# Designing a minibinder for EngB, change by change

The target is the probable GTP-binding protein EngB from Desulfovibrionaceae.

Target sequence: MELASTVYTIDQLHKAEIDWSLPQVALAGRSNVGKSSCLNCLGNRKNLARTSATPGKTQSVNFFRIRFPGEDAAFHLVDLPGYGYARRSKSERDKWAALMEAYLSGARRPRTVVILVDGRHPPQQLDVDLVDYCRAAGLDWLLVCTKADKCSQKDKTARLHEWREVAPDMLLQDRTGPLFFSSVTRQGRDALWRKLREAAGVPESVPAAMPEPAPGTAHQSS

Starting binder: MTFEELKRQIEEAAQMENAGPLLLRFRREIQALRRAHPGDFEEQEEVLEAFKKLLRKQLERIMAGR

This is the structural model for those sequences.
Amino acid sequence: MELASTVYTIDQLHKAEIDWSLPQVALAGRSNVGKSSCLNCLGNRKNLARTSATPGKTQSVNFFRIRFPGEDAAFHLVDLPGYGYARRSKSERDKWAALMEAYLSGARRPRTVVILVDGRHPPQQLDVDLVDYCRAAGLDWLLVCTKADKCSQKDKTARLHEWREVAPDMLLQDRTGPLFFSSVTRQGRDALWRKLREAAGVPESVPAAMPEPAPGTAHQSS
Amino acid sequence: MTFEELKRQIEEAAQMENAGPLLLRFRREIQALRRAHPGDFEEQEEVLEAFKKLLRKQLERIMAGR
């Protein structure tokens, strides 16, 4: 995992020198959901995404190139600005929304938006609103419940039922429901990587039974 | 339902504090009208532009924490 580009403006988005032929998976979440800690946990690095405790820091879109040892497959993991953190400037909010819309609705839009939600709480309105936005914009999406180390099994069961009620179409895509993840204990890290690969369309190559040099394939294009 | 009626509803929803619950319905209605009236290019463009503005306004609200 390496940083390929950082974008602050629509002009920079258009001029970004990254491999746009690679699929993109975006990470979204409220500013306090633990998105930076999630990125650092995924990358096995302490400073891959700097967690800022400084209010008012300029928001950016960060493109990380993901490659897997022994594979040609690659994708971009895209760190979106956190939402729901109060900035007072209307101008700054308008610039962020314009950048996000240009990215999410443009020709270079992500294949999937991974919405990180705090597993300690029932569905919050802003997170539900982002799900509704993705559905209405025709963006694929999936949910990850963060801070799983602070959730009882009863909490996890409740979150599963609550999110299935909010987004019943989730049941058609993934029978397991939202993934539970902890950057502290690394619970769900490997499962999260599998979901990110599926979302990118580059699933881990599981050796199928080795194709034997057999006469003719009954397999057909369909 | 007509494109003009749907456009008006979308523009009215832009005046709400939170149009989130309506967004998927509007998308579905736009798709249905476009299928029914594939040659009505100007009407389609007007409705799509109104819907795009609504989506942007919703994203502004989400980003701001409102």
């Amino acid at each position: 995992m390496e940083l390929a580009s950082t974008v602050y403006t629509i002009d920079q988005l258009h001029k970004a020198e990254i491999d746009w032929s690679l699929p993109q998976v975006a990470l979204a979440g409220r500013s306090n959901v633990g998105k930076s800690s999630c990125l650092n946990c995924l990358g096995n690095r302490k400073n891959l995404a700097r967690t800022s405790a400084t209010p008012g820091k300029t928001q950016s879109v960060n493109f990380f190139r993901i490659r897997f040892p022994g594979e040609d497959a690659a994708f971009h993991l895209v760190d979106l600005p956190g939402y729901g953190y109060a900035r007072r400037s209307k101008s700054e909010r308008d610039k962020w929304a314009a950048l996000m819309e240009a990215y999410l609705s443009g020709a270079r839009r992500p294949r999937t938006v991974v919405i990180l939600v705090d597993g300690r709480h029932p569905p919050q309105q802003l997170d539900v609103d982002l799900v509704d936005y993705c559905r209405a914009a025709g963006l694929d999406w999936l949910l990850v419940c963060t801070k799983a180390d602070k959730c009882s099994q009863k909490d996890k069961t409740a979150r599963l039922h609550e999110w299935r009620e909010v987004a019943p179409d989730m049941l058609l895509q993934d029978r397991t429901g939202p993934l539970f993840f902890s950057s502290v204990t690394r619970q769900g890290r490997d499962a999260l990587w599998r979901k990110l690969r599926e979302a990118a369309g580059v699933p881990e190559s599981v050796p199928a039974a080795m194709p034997e040099p057999a006469p003719g394939t009954a397999h057909q294009s369909s | 339902m007509t494109f003009e009626e749907l456009k008006r509803q979308i523009e009215e929803a832009a005046q709400m504090e939170n149009a989130g619950p309506l967004l998927l319905r509007f998308r579905r209605e736009i798709q249905a009208l476009r299928r029914a009236h594939p040659g009505d290019f100007e009407e389609q463009e007007e409705v799509l532009e109104a819907f795009k503005k609504l989506l942007r306004k919703q994203l502004e609200r989400i980003m701001a924490g409102r």

All structures and outcomes here are computed rather than measured, with each change judged from a predicted interface.

## 1. What do P21G, R27T and F51P do to the binder?

Predicted binding is far weaker than at the start. The original residues all sit by target D132 or A136, and the variant cannot be placed reliably. Proline in binder helix 3 may break the fold, though the changes are not tested separately.

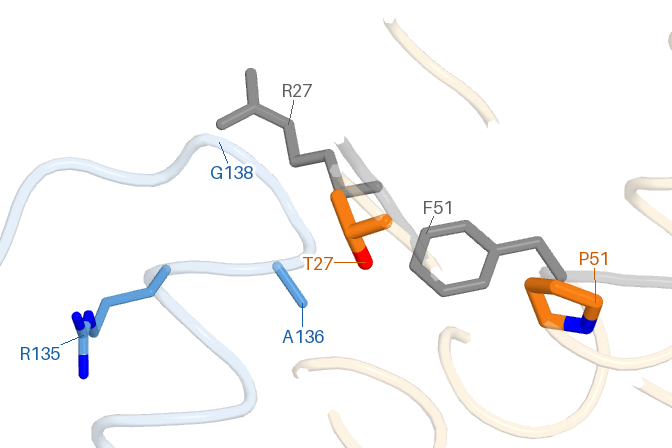
R27T and F51P overlaid on the earlier pose near target R135 and A136, with old side chains gray, new ones orange and target residues blue. Throughout, dashed lines are the polar contacts of just the one model drawn; only those that persist from model to model count as bonds in the text.

## 2. How do K52R and M63Y fare?

They are predicted to be harmless but bring no gain, so the starting design stays. Binder Y63 keeps methionine's contacts with target Y83 and M100, and hydrogen-bonds to the backbone of target P81 instead of G84. Binder position 52 contributes little contact either way.

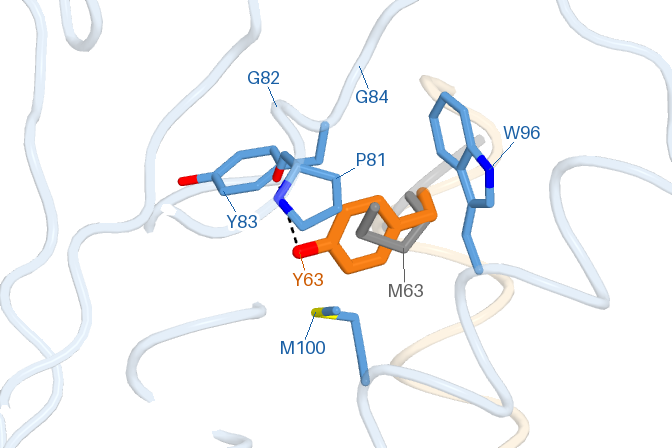
M63Y among target P81, Y83, G84 and M100.

## 3. What about R27H and L59D?

The pair scores far below the start, with no dependable binding position. Binder R27 normally rests on target A136, while binder L59 lies against target M100, E101 and Y133. Aspartate probably suits that greasy patch and its acidic neighbour poorly.

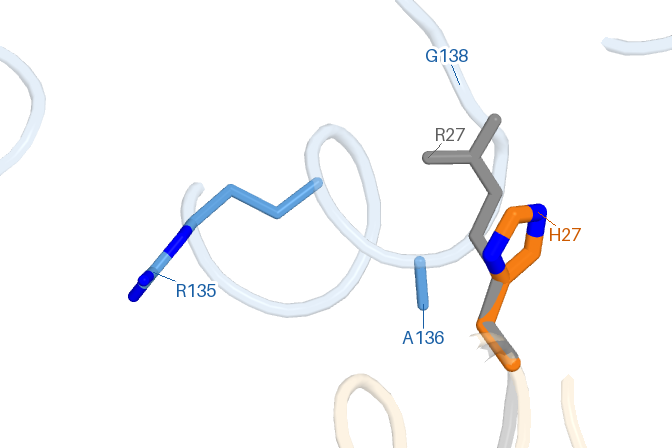
R27H overlaid on the earlier pose beside target R135 and A136.

## 4. What happens with G20L and I62R?

They are predicted to be very harmful, and the complex becomes uncertain. Binder G20 grazes target D132, and binder I62 nestles against target Y83, D129 and L130. Either replacement may be too bulky, and arginine also brings charge to a partly hydrophobic site.

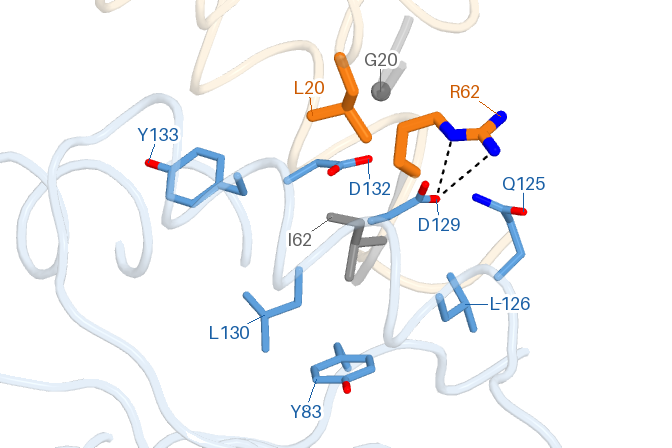
I62R and G20L near target Y83, D129, L130 and D132.

## 5. Do L23V, L24A and R66K make a difference?

Predicted binding is much weaker, with no convincing placement. Binder L23 and L24 lean on target A136 and R135 respectively, so shortening them plausibly removes support. Binder R66 only brushes target L126.

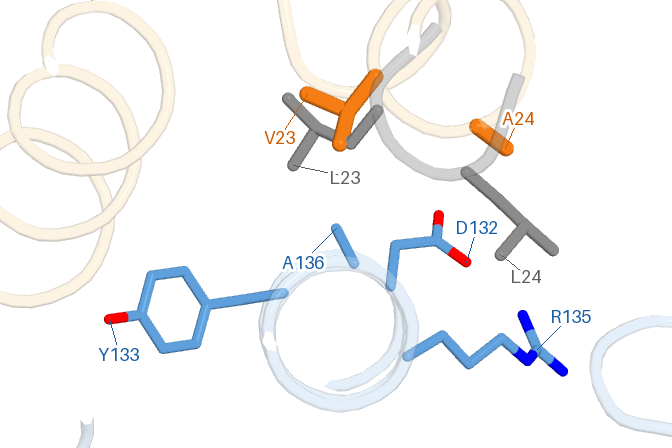
L23V and L24A facing target R135 and A136.

## 6. How do G20S, L24V and M63F compare?

This variant scores far above the start and becomes the best design so far. Binder S20 now presses against target D129, and binder V24 keeps the contact with target R135. Binder F63 sits on target Y83 and M100, while binder L59 gains target L104.

An aromatic ring plausibly suits this hydrophobic patch, even though backbone hydrogen bonds to target G84 disappear. Still, no single change can take the credit.

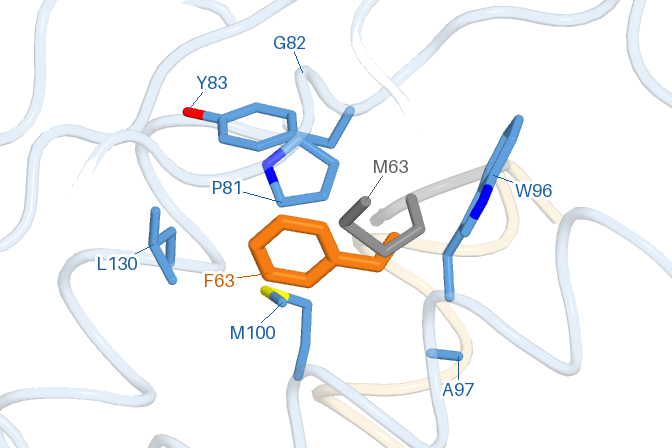
M63F beside target Y83, W96 and M100.

## 7. What do Q44R, R56E and F63Y bring?

Predicted binding is about the same, so the round 6 design stays. Binder Y63 hydrogen-bonds to the backbone of target P81 but leaves target M100. R56E removes a salt bridge to target E101, suggesting that the bridge is dispensable or its loss offset. Binder position 44 makes no lasting contact.

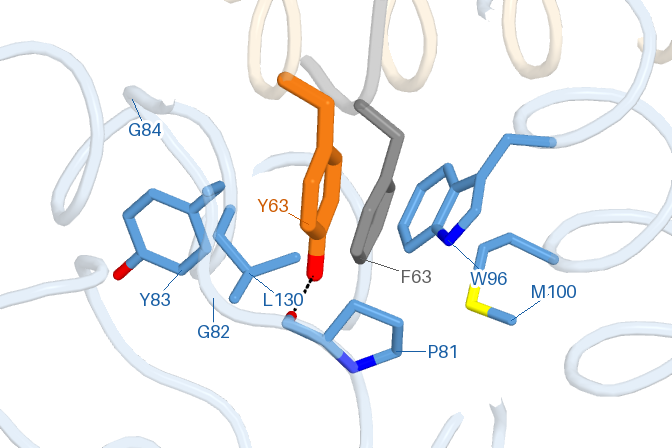
F63Y near target P81, G82 and Y83.

## 8. What follows from R28L, L55G and F63M?

The combination is predicted to be harmful. Glycine gives up most of binder L55's packing against target Y133 and A137, and may loosen the helix. Binder M63 regains backbone hydrogen bonding, and R28L removes a positive charge near target R135, but apparently neither compensates.

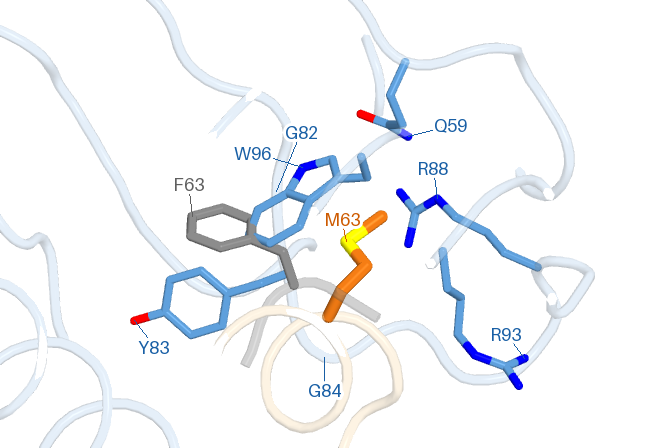
F63M among target Y83, G84, R88 and W96.

## 9. How do L55I, L59M and F63S fare?

They score far below the best design so far, and no reliable complex emerges. Serine cannot cover target Y83 and M100 as a ring does, which may explain the drop. Reshaping the binder leucines against target Y133 could also contribute.

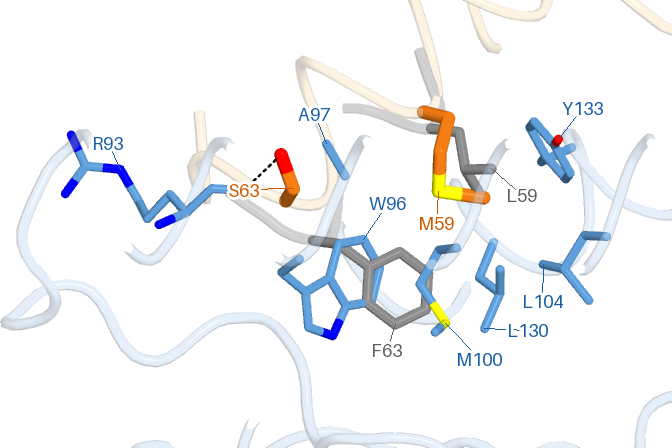
L59M and F63S near target M100, L104 and Y133.

## 10. What about S20D and L59P?

Predicted binding is far weaker, and the binder's position is uncertain. S20D puts an acid where serine meets target D129, inviting repulsion. L59P removes the leucine lying against target M100, L104 and Y133, and probably distorts binder helix 3.

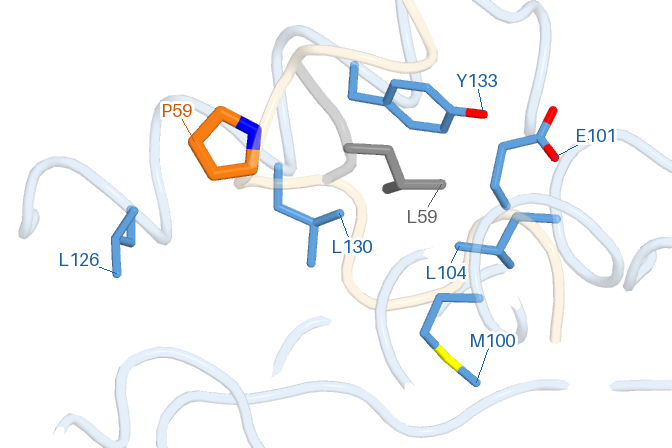
L59P overlaid on the earlier pose by target M100, L104 and Y133.

## 11. What do I62F and A64F do?

They are predicted to be very harmful. Binder F62 adds contacts with target W96 and L126, and binder F64 reaches target K90. However, binder N18 loses its hydrogen bond to target D129, and binder L59 leaves target L104. The extra bulk may disturb the wider fit.

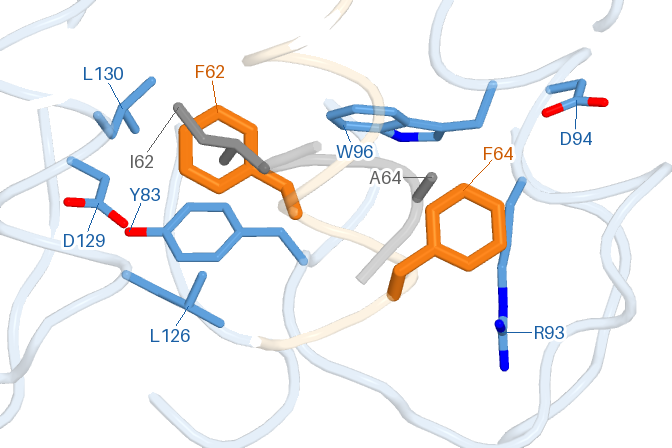
I62F and A64F among target Y83, R93, W96 and L126.

## 12. How do R28Y and L59W compare?

The variant scores far below the best design so far. Binder W59 keeps leucine's partners and adds target A97 and L130, while binder I62 loses its hold on that same L130, which suggests crowding. Binder Y28 merely skims target D169.

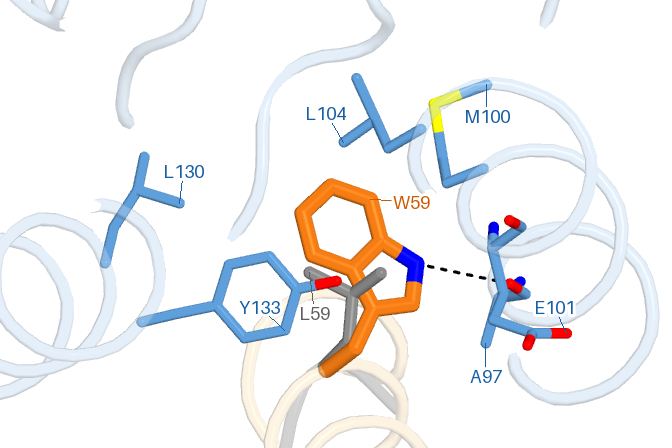
L59W beside target A97, L104, L130 and Y133.

## 13. What happens with N18H, L23Y and L59N?

Predicted binding is much weaker. Polar binder N59 loses leucine's packing with target L104 and Y133, a likely cost. Binder H18 trades the hydrogen bond to target D129 for contact with target Q125, and binder Y23 hardly meets target A136.

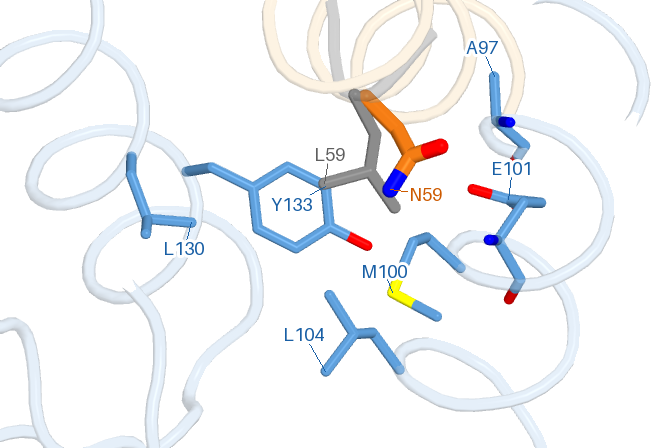
L59N near target M100, E101, L104 and Y133.

## 14. Do E4A and E60A make a difference?

They are predicted to be helpful, and both carry forward into the best design so far. Binder position 4 has no stable target contact, and binder A60 touches target A97 less than glutamate does. Meanwhile, binder F63 gains target L104.

The contacts explain this only partly. Alanine may steady the helices, or shedding negative charge may help near the target's acidic residues.

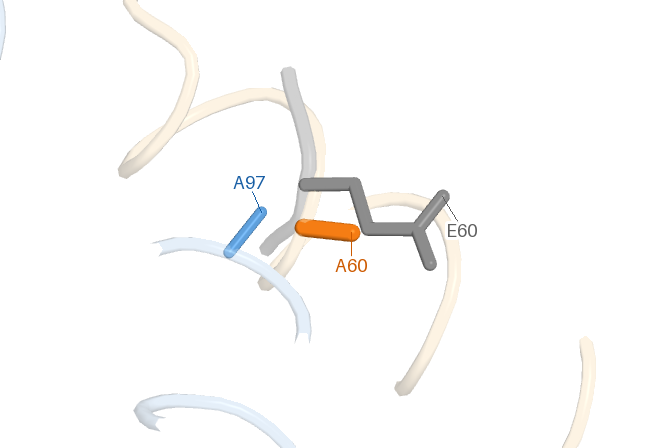
E60A next to target A97.

## 15. What do V24W, R28K and F63R bring?

They score far below the round 14 design. Binder R63 contacts target W96 but abandons phenylalanine's site among target Y83, A97, M100 and L104, probably because a charge fits badly there. Binder W24 still meets target R135, while binder K28 makes no consistent contact.

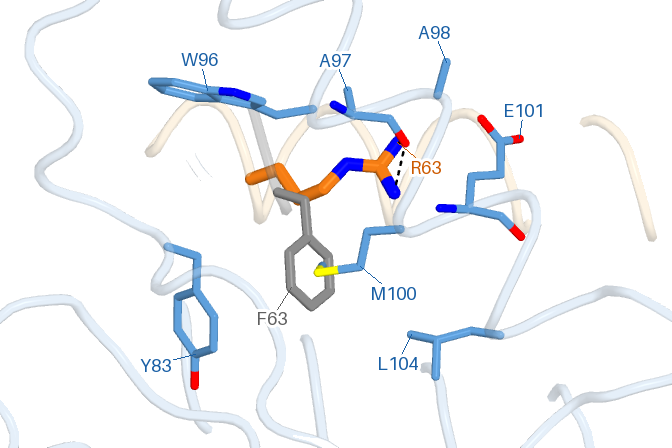
F63R near target Y83, W96, M100 and L104.

## 16. How do R61N and F63H fare?

The pair is predicted to be very harmful. Binder H63 also leaves the hydrophobic site for target W96, suggesting that a smaller, more polar ring is a poor substitute. R61N removes a salt bridge to target D129, so the blame may be shared.

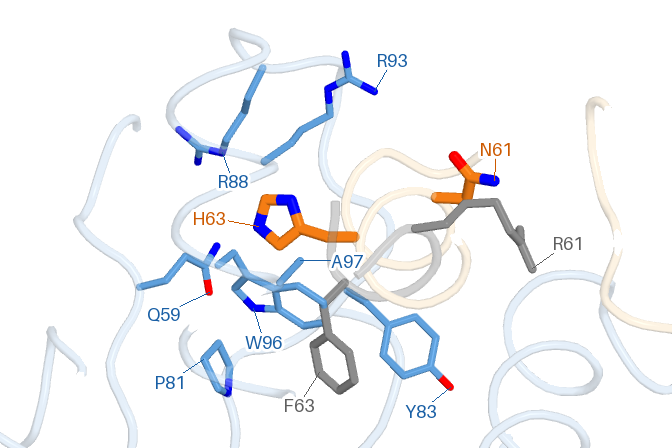
F63H and R61N with target Y83, R93 and W96.

## 17. What follows from I62F and A64Q?

Predicted binding is far weaker. Binder Q64 preserves alanine's contacts with target R93, while binder F62 adds target L126 and binder F63 slips off target L104. The echo of round 11 points toward I62F, although position 64 also grows each time.

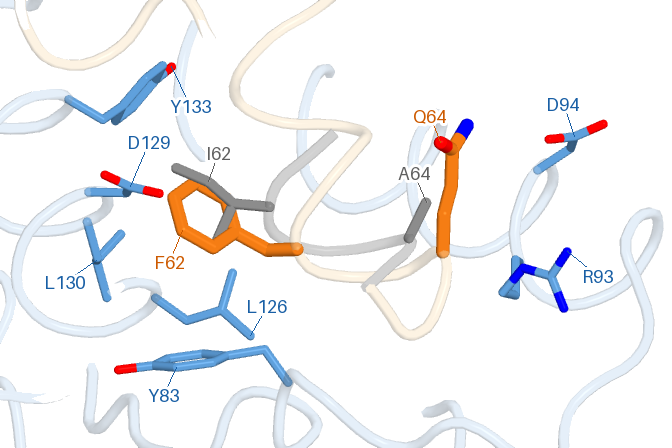
I62F and A64Q among target Y83, R93, L126 and L130.

## 18. What about S20G, V24Y and F63Y?

This variant scores below the best design so far. Binder G20 loses serine's contact with target D129, binder Y63 misses target L104, and binder Y24 stays against target R135. Since F63Y is tolerated in round 7, the other changes may matter more.

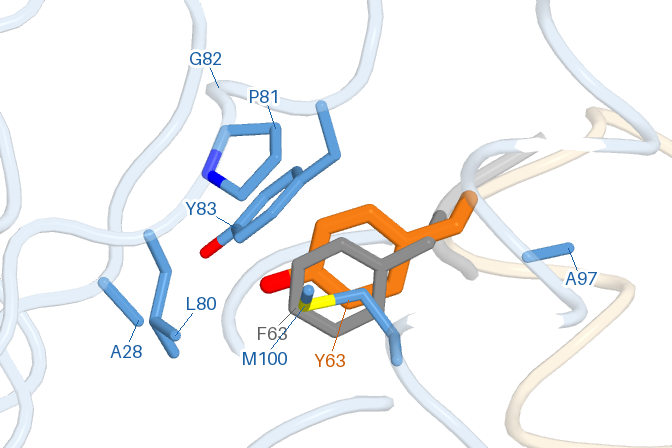
F63Y beside target Y83, A97 and M100.

## What does EngB want from a binder?

The best design overall comes from round 14. It carries E4A, G20S, L24V, E60A and M63F, and scores far above the start with a confidently predicted interface.

Final binder: MTFAELKRQIEEAAQMENASPLLVRFRREIQALRRAHPGDFEEQEEVLEAFKKLLRKQLARIFAGR

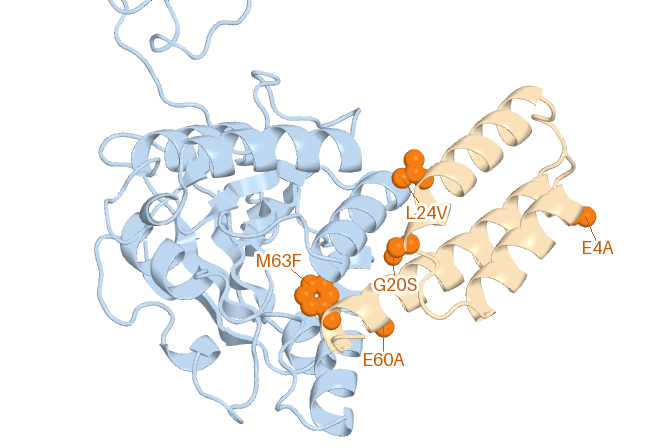
The final complex, with the target pale blue, the binder pale orange and side chains that differ from the start as orange spheres.

The predictions favor a closely fitted hydrophobic face on binder helix 3, though every preference is inferred from combined changes. Binder L55 and L59 cover target Y133, A137 and L104, and binder I62 meets target Y83 and L130. At binder position 63, phenylalanine fits among target Y83, A97, M100 and L104, and tyrosine can be tolerated.

Around that core, the favored design surrounds target D129 with polar binder residues N18, S20 and R61. Binder L23, V24 and R27 rest against target R135 and A136, and small alanines occupy binder positions 60 and 64.

The predictions argue against proline or glycine within helix 3, charged or strongly polar residues at binder positions 59, 62 and 63, and large rings at 59 or 62. Those rings add contacts locally, but their neighbours lose contact with target L104 or L130, so fit appears to matter more than size.